User: What is the target, and where does the binder sit on it?

Model: It is a ribosomal protein L7Ae family protein from Candidatus Dojkabacteria, possibly just one domain. The binder, a nanobody, sits against a charged helix with exposed hydrophobic side chains and reaches nearby loops. Nothing here is measured in a lab: structures and outcomes alike are computed predictions.

User: The target sequence is: MSETKTKENNKHVPMRTCIVMHKKLPKSELLRIVKTEDGKVSVDLKGKLKGRGANIIPEVAVFEQAIKKGMFERALKLGHKFSPAEVESLKEEFLDALEERKFRPKNKPVSIRVDKEDLEKIQS

The starting nanobody, my first reference, is: EVQLVESGGGLVQAGGSLGLSCSASGLIFSDNIFGWYRQAPGKQREFVARITSDGNTKYADTVKGRFTISRDNAKNTVYLQMNSLKPEDTAVYYCSSLDLYSESYWGQGTLVTVSS

Modelled complex:
Amino acid sequence: MSETKTKENNKHVPMRTCIVMHKKLPKSELLRIVKTEDGKVSVDLKGKLKGRGANIIPEVAVFEQAIKKGMFERALKLGHKFSPAEVESLKEEFLDALEERKFRPKNKPVSIRVDKEDLEKIQS
Amino acid sequence: EVQLVESGGGLVQAGGSLGLSCSASGLIFSDNIFGWYRQAPGKQREFVARITSDGNTKYADTVKGRFTISRDNAKNTVYLQMNSLKPEDTAVYYCSSLDLYSESYWGQGTLVTVSS
């Protein structure tokens, strides 16, 4: 009946919902996109950016669906559509973030496979 | 099975040029993003260049203007043309791919040695 030493006790993994797939996942499995105070939309790798955020499953197909259906504009309350230049800039940041995940020495990347049929069922 | 095979490495004098190739099989080439990375002895692997499925490129600051990544979808091959080589470019160079589900694949690497 003795309790285990409790340095690990009572920390629950923070959960967030992917705005594209509507799946609730640990925050660490998702990528946060933020509208910062200067109006720029950026990937928030370190959790330090201030602003309205949206989380996505970090897969290329999921990112492309979010762009195609204007999901970032809605979730971040942008008030305008992304220009082609803004899309390209955000895509570069997204790909940079995936590269960061590839080189994490402690973690094996977890691919959350999303198939096309599930993407097609997504409501805006 | 996905295979990425690098070739074209070797010994070259500083200021010289070298072209690397990466042959890919077991994947849908046109859907994939490809990159080149390098690892010098005693250092961490670092990004060199990438090319998206629609042809957009990105380069590390240390290689901009000297290196060019390209792809040939008909030959399932990715290239890295390296010009104005410096001793600091000495490394094992790896080809990498990233698919639509963000799964990554790596080649075995090809050694480039730049002598002064």
């Amino acid at each position: 009946m003795s309790e285990t030493k409790t340095k690990e006790n009572n920390k629950h993994v923070p959960m967030r919902t992917c705005i594209v797939m509507h799946k609730k996942l640990p925050k660490s499995e998702l990528l946060r996109i933020v509208k910062t105070e200067d109006g720029k939309v950026s990937v928030d790798l370190k959790g330090k950016l201030k602003g309205r955020g949206a989380n996505i499953i970090p897969e290329v197909a999921v990112f492309e669906q979010a762009i195609k259906k204007g999901m970032f504009e809605r979730a971040l309350k942008l008030g305008h559509k992304f220009s082609p230049a803004e899309v390209e800039s955000l895509k570069e940041e997204f790909l940079d973030a995936l590269e960061e995940r590839k080189f994490r020495p402690k973690n094996k990347p977890v691919s959350i496979r999303v198939d096309k049929e599930d993407l097609e069922k997504i409501q805006s | 099975e996905v295979q990425l095979v690098e070739s074209g490495g070797g010994l070259v004098q500083a200021g010289g040029s070298l072209g690397l190739s990466c042959s890919a099989s077991g994947l849908i080439f046109s859907d994939n993003i490809f990159g080149w990375y390098r690892q010098a002895p005693g250092k961490q692997r670092e990004f060199v260049a990438r090319i998206t499925s629609d042809g957009n490129t990105k380069y590390a600051d240390t290689v901009k203007g000297r290196f060019t990544i390209s792809r040939d979808n008909a030959k399932n091959t990715v290239y890295l043309q390296m010009n104005s080589l410096k001793p600091e470019d000495t490394a094992v160079y790896y080809c990498s791919s990233l698919d639509l589900y963000s799964e990554s694949y790596w080649g075995q690497g090809t050694l480039v040695t730049v002598s002064s």

Numbering is sequential along each chain, with no antibody scheme, and replacements are always in the binder.

Does Leu98→Ile/Leu100→Pro/Ser102→Lys, all in CDR3, favour predicted binding or disfavour it? Leu98 rests on target Val60, Leu100 makes backbone hydrogen bonds with target Val60 and Ala61, and Ser102 bonds to the backbone of target Pro58 and Val60.

Model: Disfavours it, and no reliable pose emerges. Proline lacks a backbone NH and may break the pairing, though any of the three could be responsible.

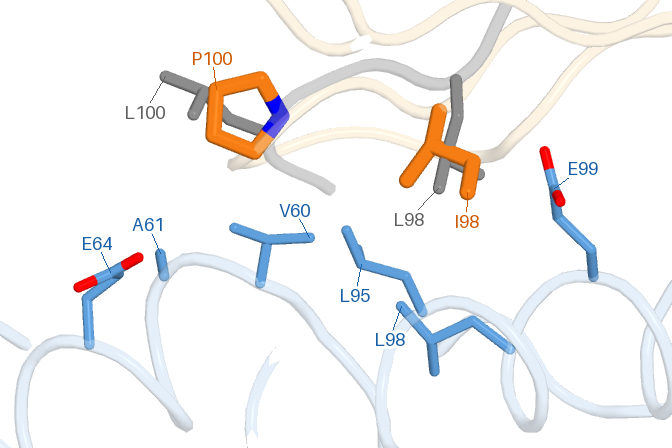
Leu100→Pro and Leu98→Ile near target Val60, Ala61 and Leu95, with old side chains gray, new ones orange and target residues blue. Here and below, any dashes link polar atoms that lie close in one sampled model; the text follows the consensus of the predictions, so the two can differ.

User: Does Asp99→Gly/Leu100→Ala weaken or strengthen the modelled grip? Asp99 only grazes target Val60, beside Leu100's backbone pairing.

Model: Strengthens it, in the prediction, so this variant becomes the reference. Ala100 keeps the backbone bonds, while binder Tyr101 trades target Arg113 for Ala61 and Lys116. Smaller residues may let CDR3 settle better, but neither can be credited alone.

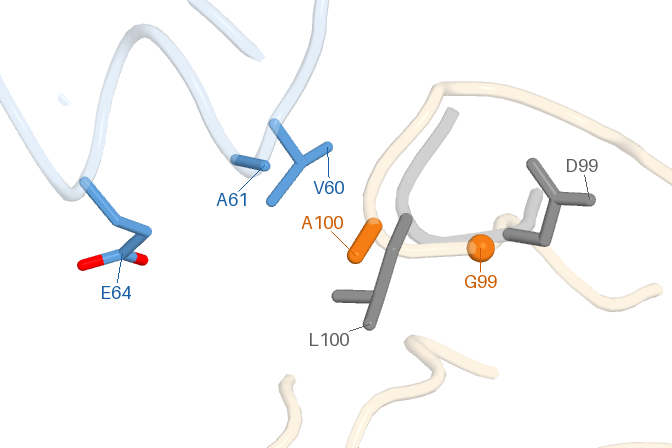
Leu100→Ala and Asp99→Gly beside target Val60, Ala61 and Glu64.

User: Would Arg50→Lys/Ser104→Leu be worth keeping? Arg50, in CDR2, lies on target Leu95 and forms salt bridges with target Asp96 and Glu99. Ser104, in CDR3, brushes target Lys102.

Model: No, predicted binding declines sharply, with no dependable pose. Lysine keeps the charge but may not bridge two acids as arginine's broad tip does; Leu104 could also contribute.

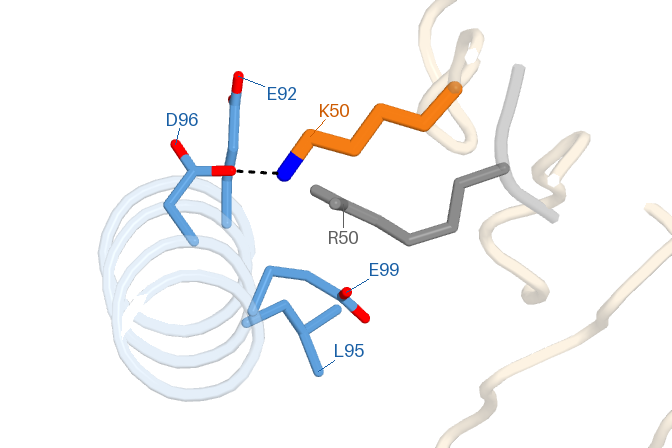
Arg50→Lys among target Glu92, Leu95, Asp96 and Glu99.

User: Would Arg50→His/Leu98→Trp strengthen the modelled grip? Arg50 holds those salt bridges, and binder Leu98 now nestles against target Val60, Leu98 and Lys102.

Model: No, the predicted grip is much weaker and the placement uncertain. Histidine is short and mostly neutral, and tryptophan may overfill the leucine's space.

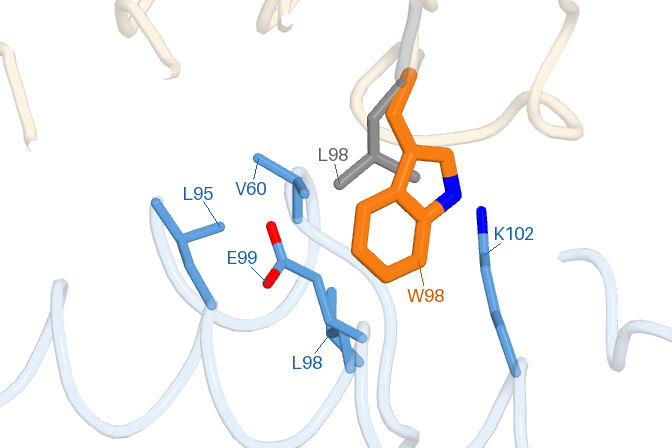
Leu98→Trp near target Val60, Leu98 and Lys102, with the variant laid onto the earlier pose.

User: I only have budget for predicted improvements. Does Leu98→Val/Ser104→Val qualify? Leu98 sits on that target Val60 patch, and Ser104 hardly reaches target Lys102.

Model: It doesn't; predicted binding drops steeply, and no pose is trustworthy. Valine may be too short at 98, or its branching may be awkward at either position.

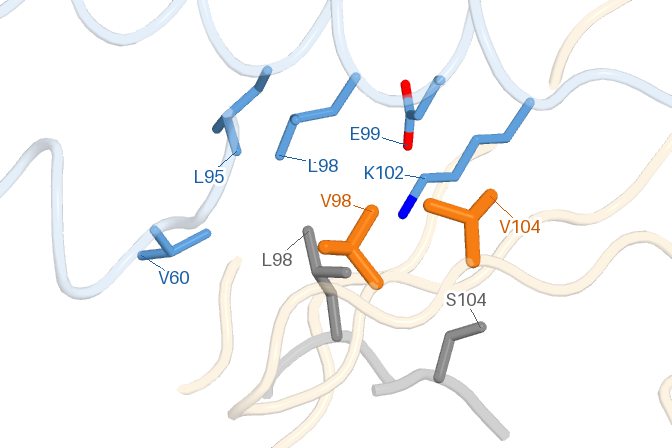
Leu98→Val and Ser104→Val near target Val60, Leu98 and Lys102.

User: Does Asp54→Trp/Tyr101→Pro favour predicted binding? Asp54, in CDR2, skims target Lys91, while Tyr101, in CDR3, lies against target Glu59, Ala61, Val114 and Lys116.

Model: It strongly disfavours it, leaving no convincing pose. Proline removes a broad ring and constrains the loop, a plausible cause, though Trp54's share is unknown.

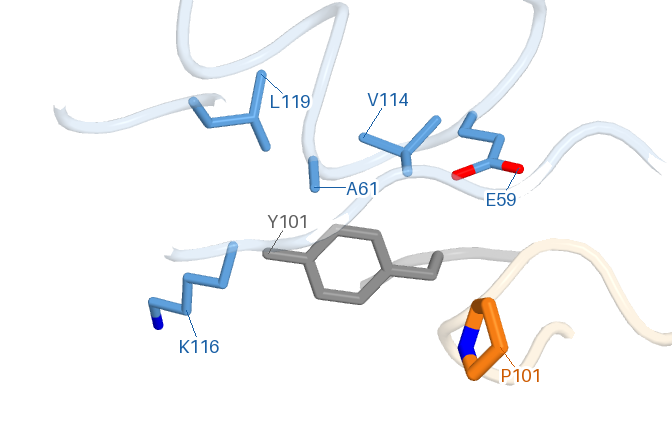
Tyr101→Pro beside target Glu59, Ala61, Val114 and Lys116.

User: Does Ile33→Val/Tyr101→Gly weaken or strengthen the modelled grip? Ile33, in CDR1, contacts target Val60 and Leu95, and Tyr101 spans the target's loops.

Model: Weakens it, by prediction. Val33 scarcely reaches its partners, and Gly101 merely brushes target Glu59. The pose moves, and binder Ser102 loses its bond to target Pro58. Both replacements probably remove useful packing.

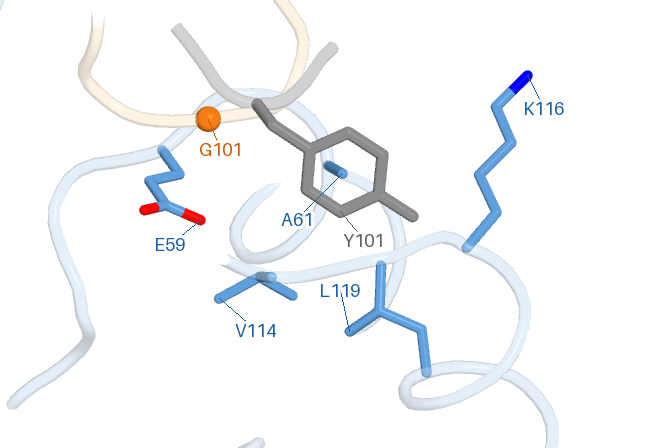
Tyr101→Gly beside target Glu59, Ala61, Val114 and Lys116.

User: Would Asn56→Gly/Tyr101→Asp/Glu103→Gln be worth keeping? Asn56, in CDR2, hydrogen-bonds to target Glu88, Tyr101 has the same loop contacts, and Glu103, in CDR3, has no lasting partner.

Model: No, predicted binding declines greatly, without a settled pose. Aspartate would put negative charge near target Glu59, and glycine cannot keep the side-chain bond; either could hurt.

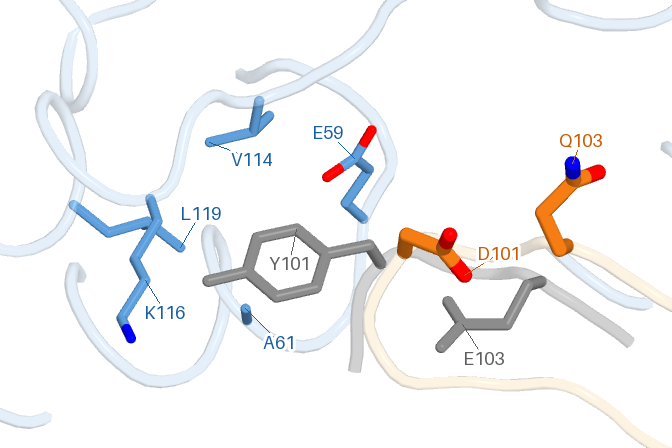
Tyr101→Asp and Glu103→Gln near target Glu59, Val114 and Lys116.

User: Would Arg50→Tyr/Asn56→Lys strengthen the modelled grip? Arg50 pairs with target Asp96 and Glu99, and Asn56 with target Glu88.

Model: No, the predicted grip weakens greatly, and the binder finds no clear position. Lysine might seem suited to target Glu88, but any benefit may be outweighed by losing arginine's salt bridges.

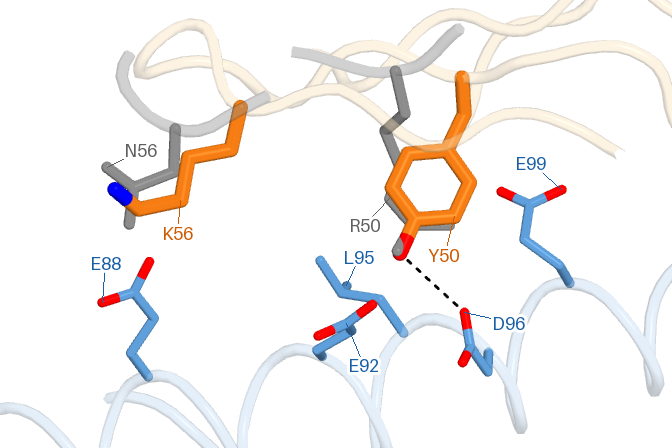
Arg50→Tyr and Asn56→Lys near target Glu88, Leu95, Asp96 and Glu99.

User: Does Arg50→Tyr/Ser104→Trp qualify for my budget? Arg50 engages the target's acidic helix, and Ser104 just grazes target Lys102.

Model: It doesn't; predicted binding falls a long way, again without a reliable pose. Tyr50 is common to this variant and the previous one, which casts suspicion on it without clearing Trp104.

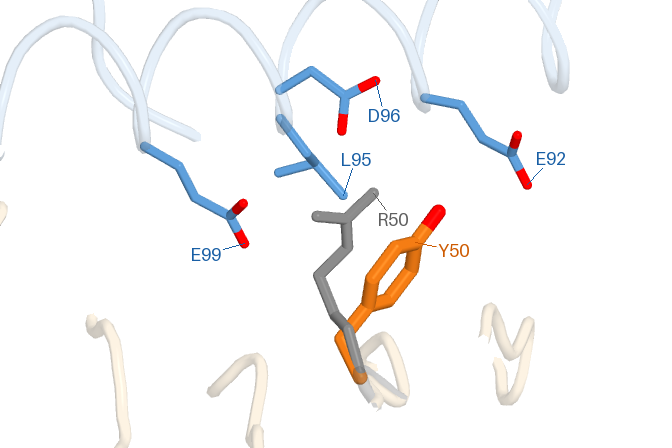
Arg50→Tyr near target Leu95, Asp96 and Glu99, with the variant laid onto the earlier pose.

User: Does Ile33→Leu/Arg50→Ser favour predicted binding or disfavour it? Both old residues touch target Leu95, with Ile33 also on target Val60 and Arg50 on the acids.

Model: Disfavours it heavily, and the pose is unresolved. Serine offers neither arginine's reach nor its charge, which looks like a larger loss than reshaping residue 33.

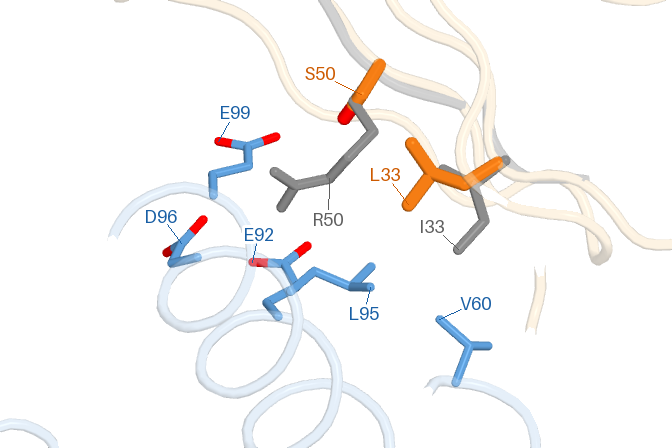
Arg50→Ser and Ile33→Leu near target Val60, Leu95 and Asp96, with the variant laid onto the earlier pose.

User: Does Arg50→Tyr/Leu98→Ile/Ala100→Gly weaken or strengthen the modelled grip? Arg50 has its salt bridges, Leu98 its target Val60 patch, and Ala100 its backbone pairing with target Val60 and Ala61.

Model: Weakens it greatly, by prediction, with no credible pose. Lost charge, altered packing and a floppier loop could all contribute.

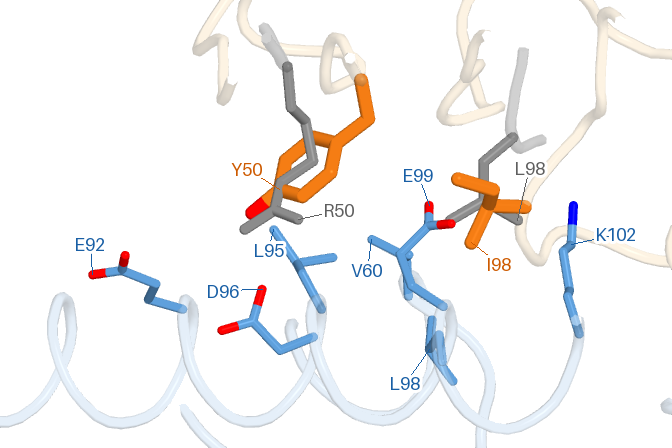
Arg50→Tyr and Leu98→Ile near target Val60, Leu95, Asp96 and Glu99.

User: Would Thr52→Trp/Asn56→Val/Gly99→Asn be worth keeping? Thr52, in CDR2, hardly touches target Leu95, Asn56 bonds to target Glu88, and Gly99 skims target Val60.

Model: Yes, predicted binding improves, and this becomes the reference. Trp52 spreads over target Phe63, Glu64, Lys91 and Leu95, Val56 rests on target Glu88, and Asn99 remains marginal. Binder Arg50 gains a salt bridge to target Glu92, and binder Ser53 and Ser102 bond to target Glu64 and Glu59, respectively. Binder Ile33 loses its packing, and framework Tyr37 its bond to target Glu99. Tryptophan covering an underused hydrophobic patch is the likeliest explanation, though it is not isolated.

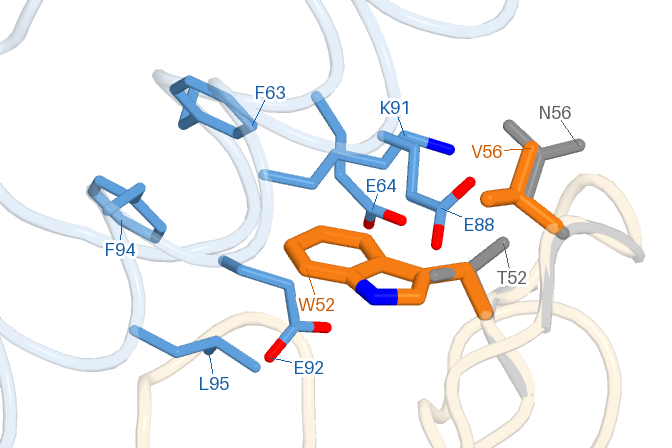
Thr52→Trp and Asn56→Val near target Phe63, Glu88, Lys91 and Leu95, with the old binder laid onto the new pose.

User: Would Asp31→Asn/Arg50→Lys/Leu98→Val strengthen the modelled grip? Asp31, in CDR1, brushes target Glu64, Arg50 now contacts target Glu92 and Leu95, and Leu98 touches target Val60.

Model: No, the predicted grip is far weaker, with no dependable pose. Lys50 and Val98 each appear in earlier losing variants, so these conservative-looking swaps may spoil the fit.

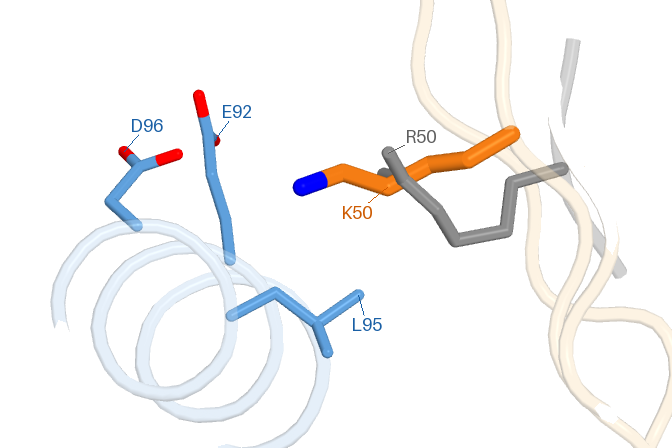
Arg50→Lys beside target Glu92, Leu95 and Asp96.

User: Does Val56→Trp/Ser102→Asn qualify for my budget? Val56 lies on target Glu88, and Ser102 bonds to target Glu59 and the backbone of target Val60.

Model: It qualifies; predicted binding goes up, making this the reference. Trp56 covers target Glu88 and Lys91. Asn102 bonds to the backbone of target Pro58 and Val60 and leans on target Glu59 and Leu98. Binder Asp31 gains a salt bridge to target Lys116, and binder Ile33 returns to target Val60. The ring may benefit from lying along long charged side chains, but the two replacements share the credit.

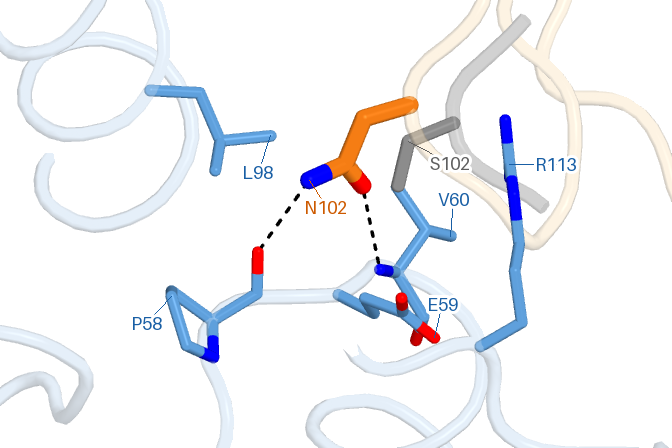
Ser102→Asn beside target Pro58, Glu59, Val60 and Leu98.

User: Does Arg50→Trp/Ala100→Leu/Asn102→Ser favour predicted binding or disfavour it? Arg50 contacts target Glu92 and Leu95, while Ala100 and Asn102 hold the target backbone from Pro58 to Ala61.

Model: Neither, it seems, so the reference stays. The pose shifts: Trp50 lies on target Leu95 without the salt bridge, and Leu100 and Ser102 keep the backbone bonds. Binder Tyr37 regains target Glu99, while binder Asp31 loses its packing on target Lys116. Gains and losses may cancel, so arginine is not indispensable in this setting.

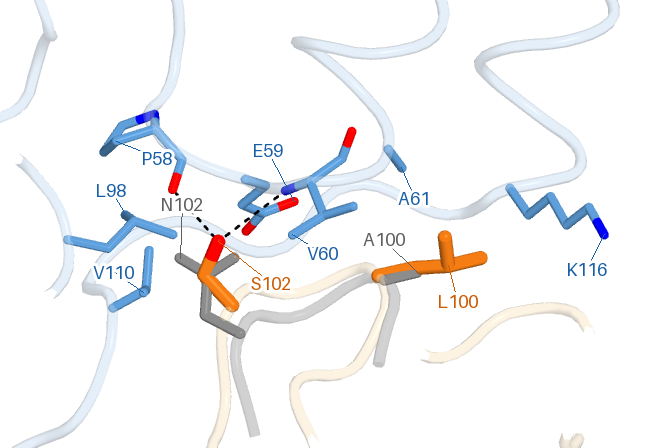
Asn102→Ser and Ala100→Leu near target Pro58, Val60, Ala61 and Leu98.

User: Does Arg50→Trp/Ala100→Leu alone weaken or strengthen the modelled grip? Again, Arg50 contacts target Glu92 and Leu95, and Ala100 pairs with target Val60 and Ala61.

Model: Weakens it, in the prediction. The pose shifts and the salt bridge goes, although Leu100 keeps the pairing and binder Trp52 adds contacts with target Glu64 and Phe94. Only position 102 differs from the previous variant, so serine suits this background better than asparagine. The contacts don't explain why.

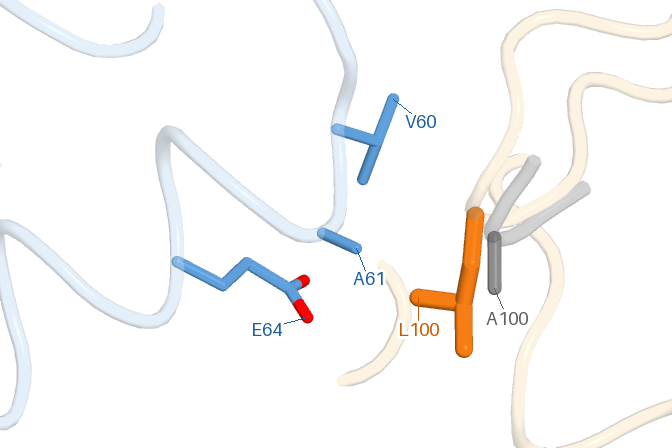
Ala100→Leu beside target Val60, Ala61 and Glu64, with the old binder laid onto the new pose.

User: Would Leu98→Phe/Ser104→Tyr be worth keeping? Leu98 rests on target Val60, and Ser104 barely reaches target Lys102.

Model: No, predicted binding declines sharply. Phe98 touches target Val60, Leu95, Leu98 and Glu99, and Tyr104 bonds to target Glu99. Yet binder Ala100 loses its backbone pairing, and binder Asp54 comes close to the like-charged target Glu64. The rings probably wedge CDR3 away, costing more than their contacts provide.

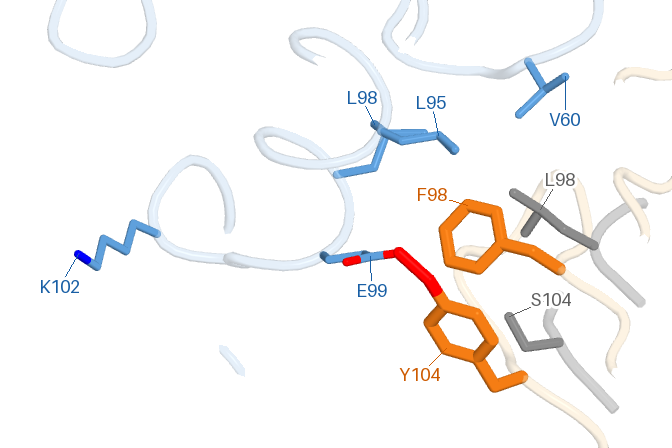
Leu98→Phe and Ser104→Tyr near target Val60, Leu95, Leu98 and Glu99.

User: Would Tyr101→Asp/Glu103→Tyr strengthen the modelled grip? Tyr101 now lies on target Arg113 and Val114, bonding to the latter's backbone, and Glu103 forms a salt bridge with target Arg113.

Model: No, the predicted grip is much weaker. Asp101 sits near the like-charged target Glu59, Tyr103 only grazes target Arg113, and binder Asp31 loses target Lys116. Ring and acid each appear misplaced in the other's position.

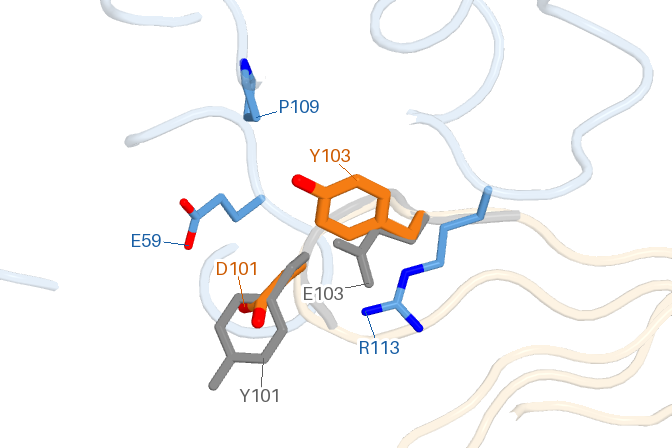
Tyr101→Asp and Glu103→Tyr near target Glu59 and Arg113, with the old binder laid onto the new pose.

User: Which design is best overall?

Model: The one carrying Thr52→Trp/Asn56→Trp/Asp99→Asn/Leu100→Ala/Ser102→Asn. It is predicted to bind far better than the start, with a confidently modelled interface.

Its sequence is: EVQLVESGGGLVQAGGSLGLSCSASGLIFSDNIFGWYRQAPGKQREFVARIWSDGWTKYADTVKGRFTISRDNAKNTVYLQMNSLKPEDTAVYYCSSLNAYNESYWGQGTLVTVSS

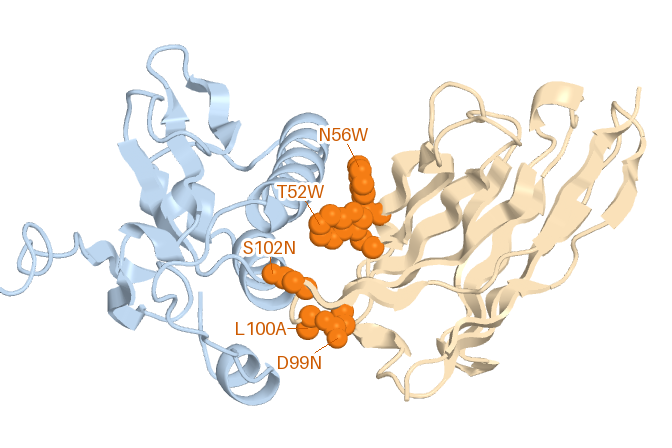
The whole final complex, with the target pale blue, the binder pale orange and side chains that differ from the start as orange spheres.

User: What does this target want from a binder?

Model: The predictions favour large aromatics in CDR2: Trp52 over target Phe63 and Leu95, and Trp56 along target Glu88 and Lys91. In CDR3 they favour Leu98 on target Val60, backbone pairing from residue 100 to target Val60 and Ala61, a small hydrogen-bonding side chain at 102, and Tyr101 against target Arg113 and Val114.

Complementary charges surround these contacts: binder Arg50 meets target Glu92, binder Lys58 target Glu88, and binder Asp31, Asp54 and Glu103 meet target Lys116, Lys91 and Arg113, respectively.

The predictions disfavour replacing binder Leu98 or Tyr101, especially with an acid near target Glu59, as well as proline in CDR3 and larger side chains at 104. Arg50 is best kept, with tryptophan tolerated only alongside Leu100 and Ser102. Since every variant combines replacements, these preferences for single positions remain inferences.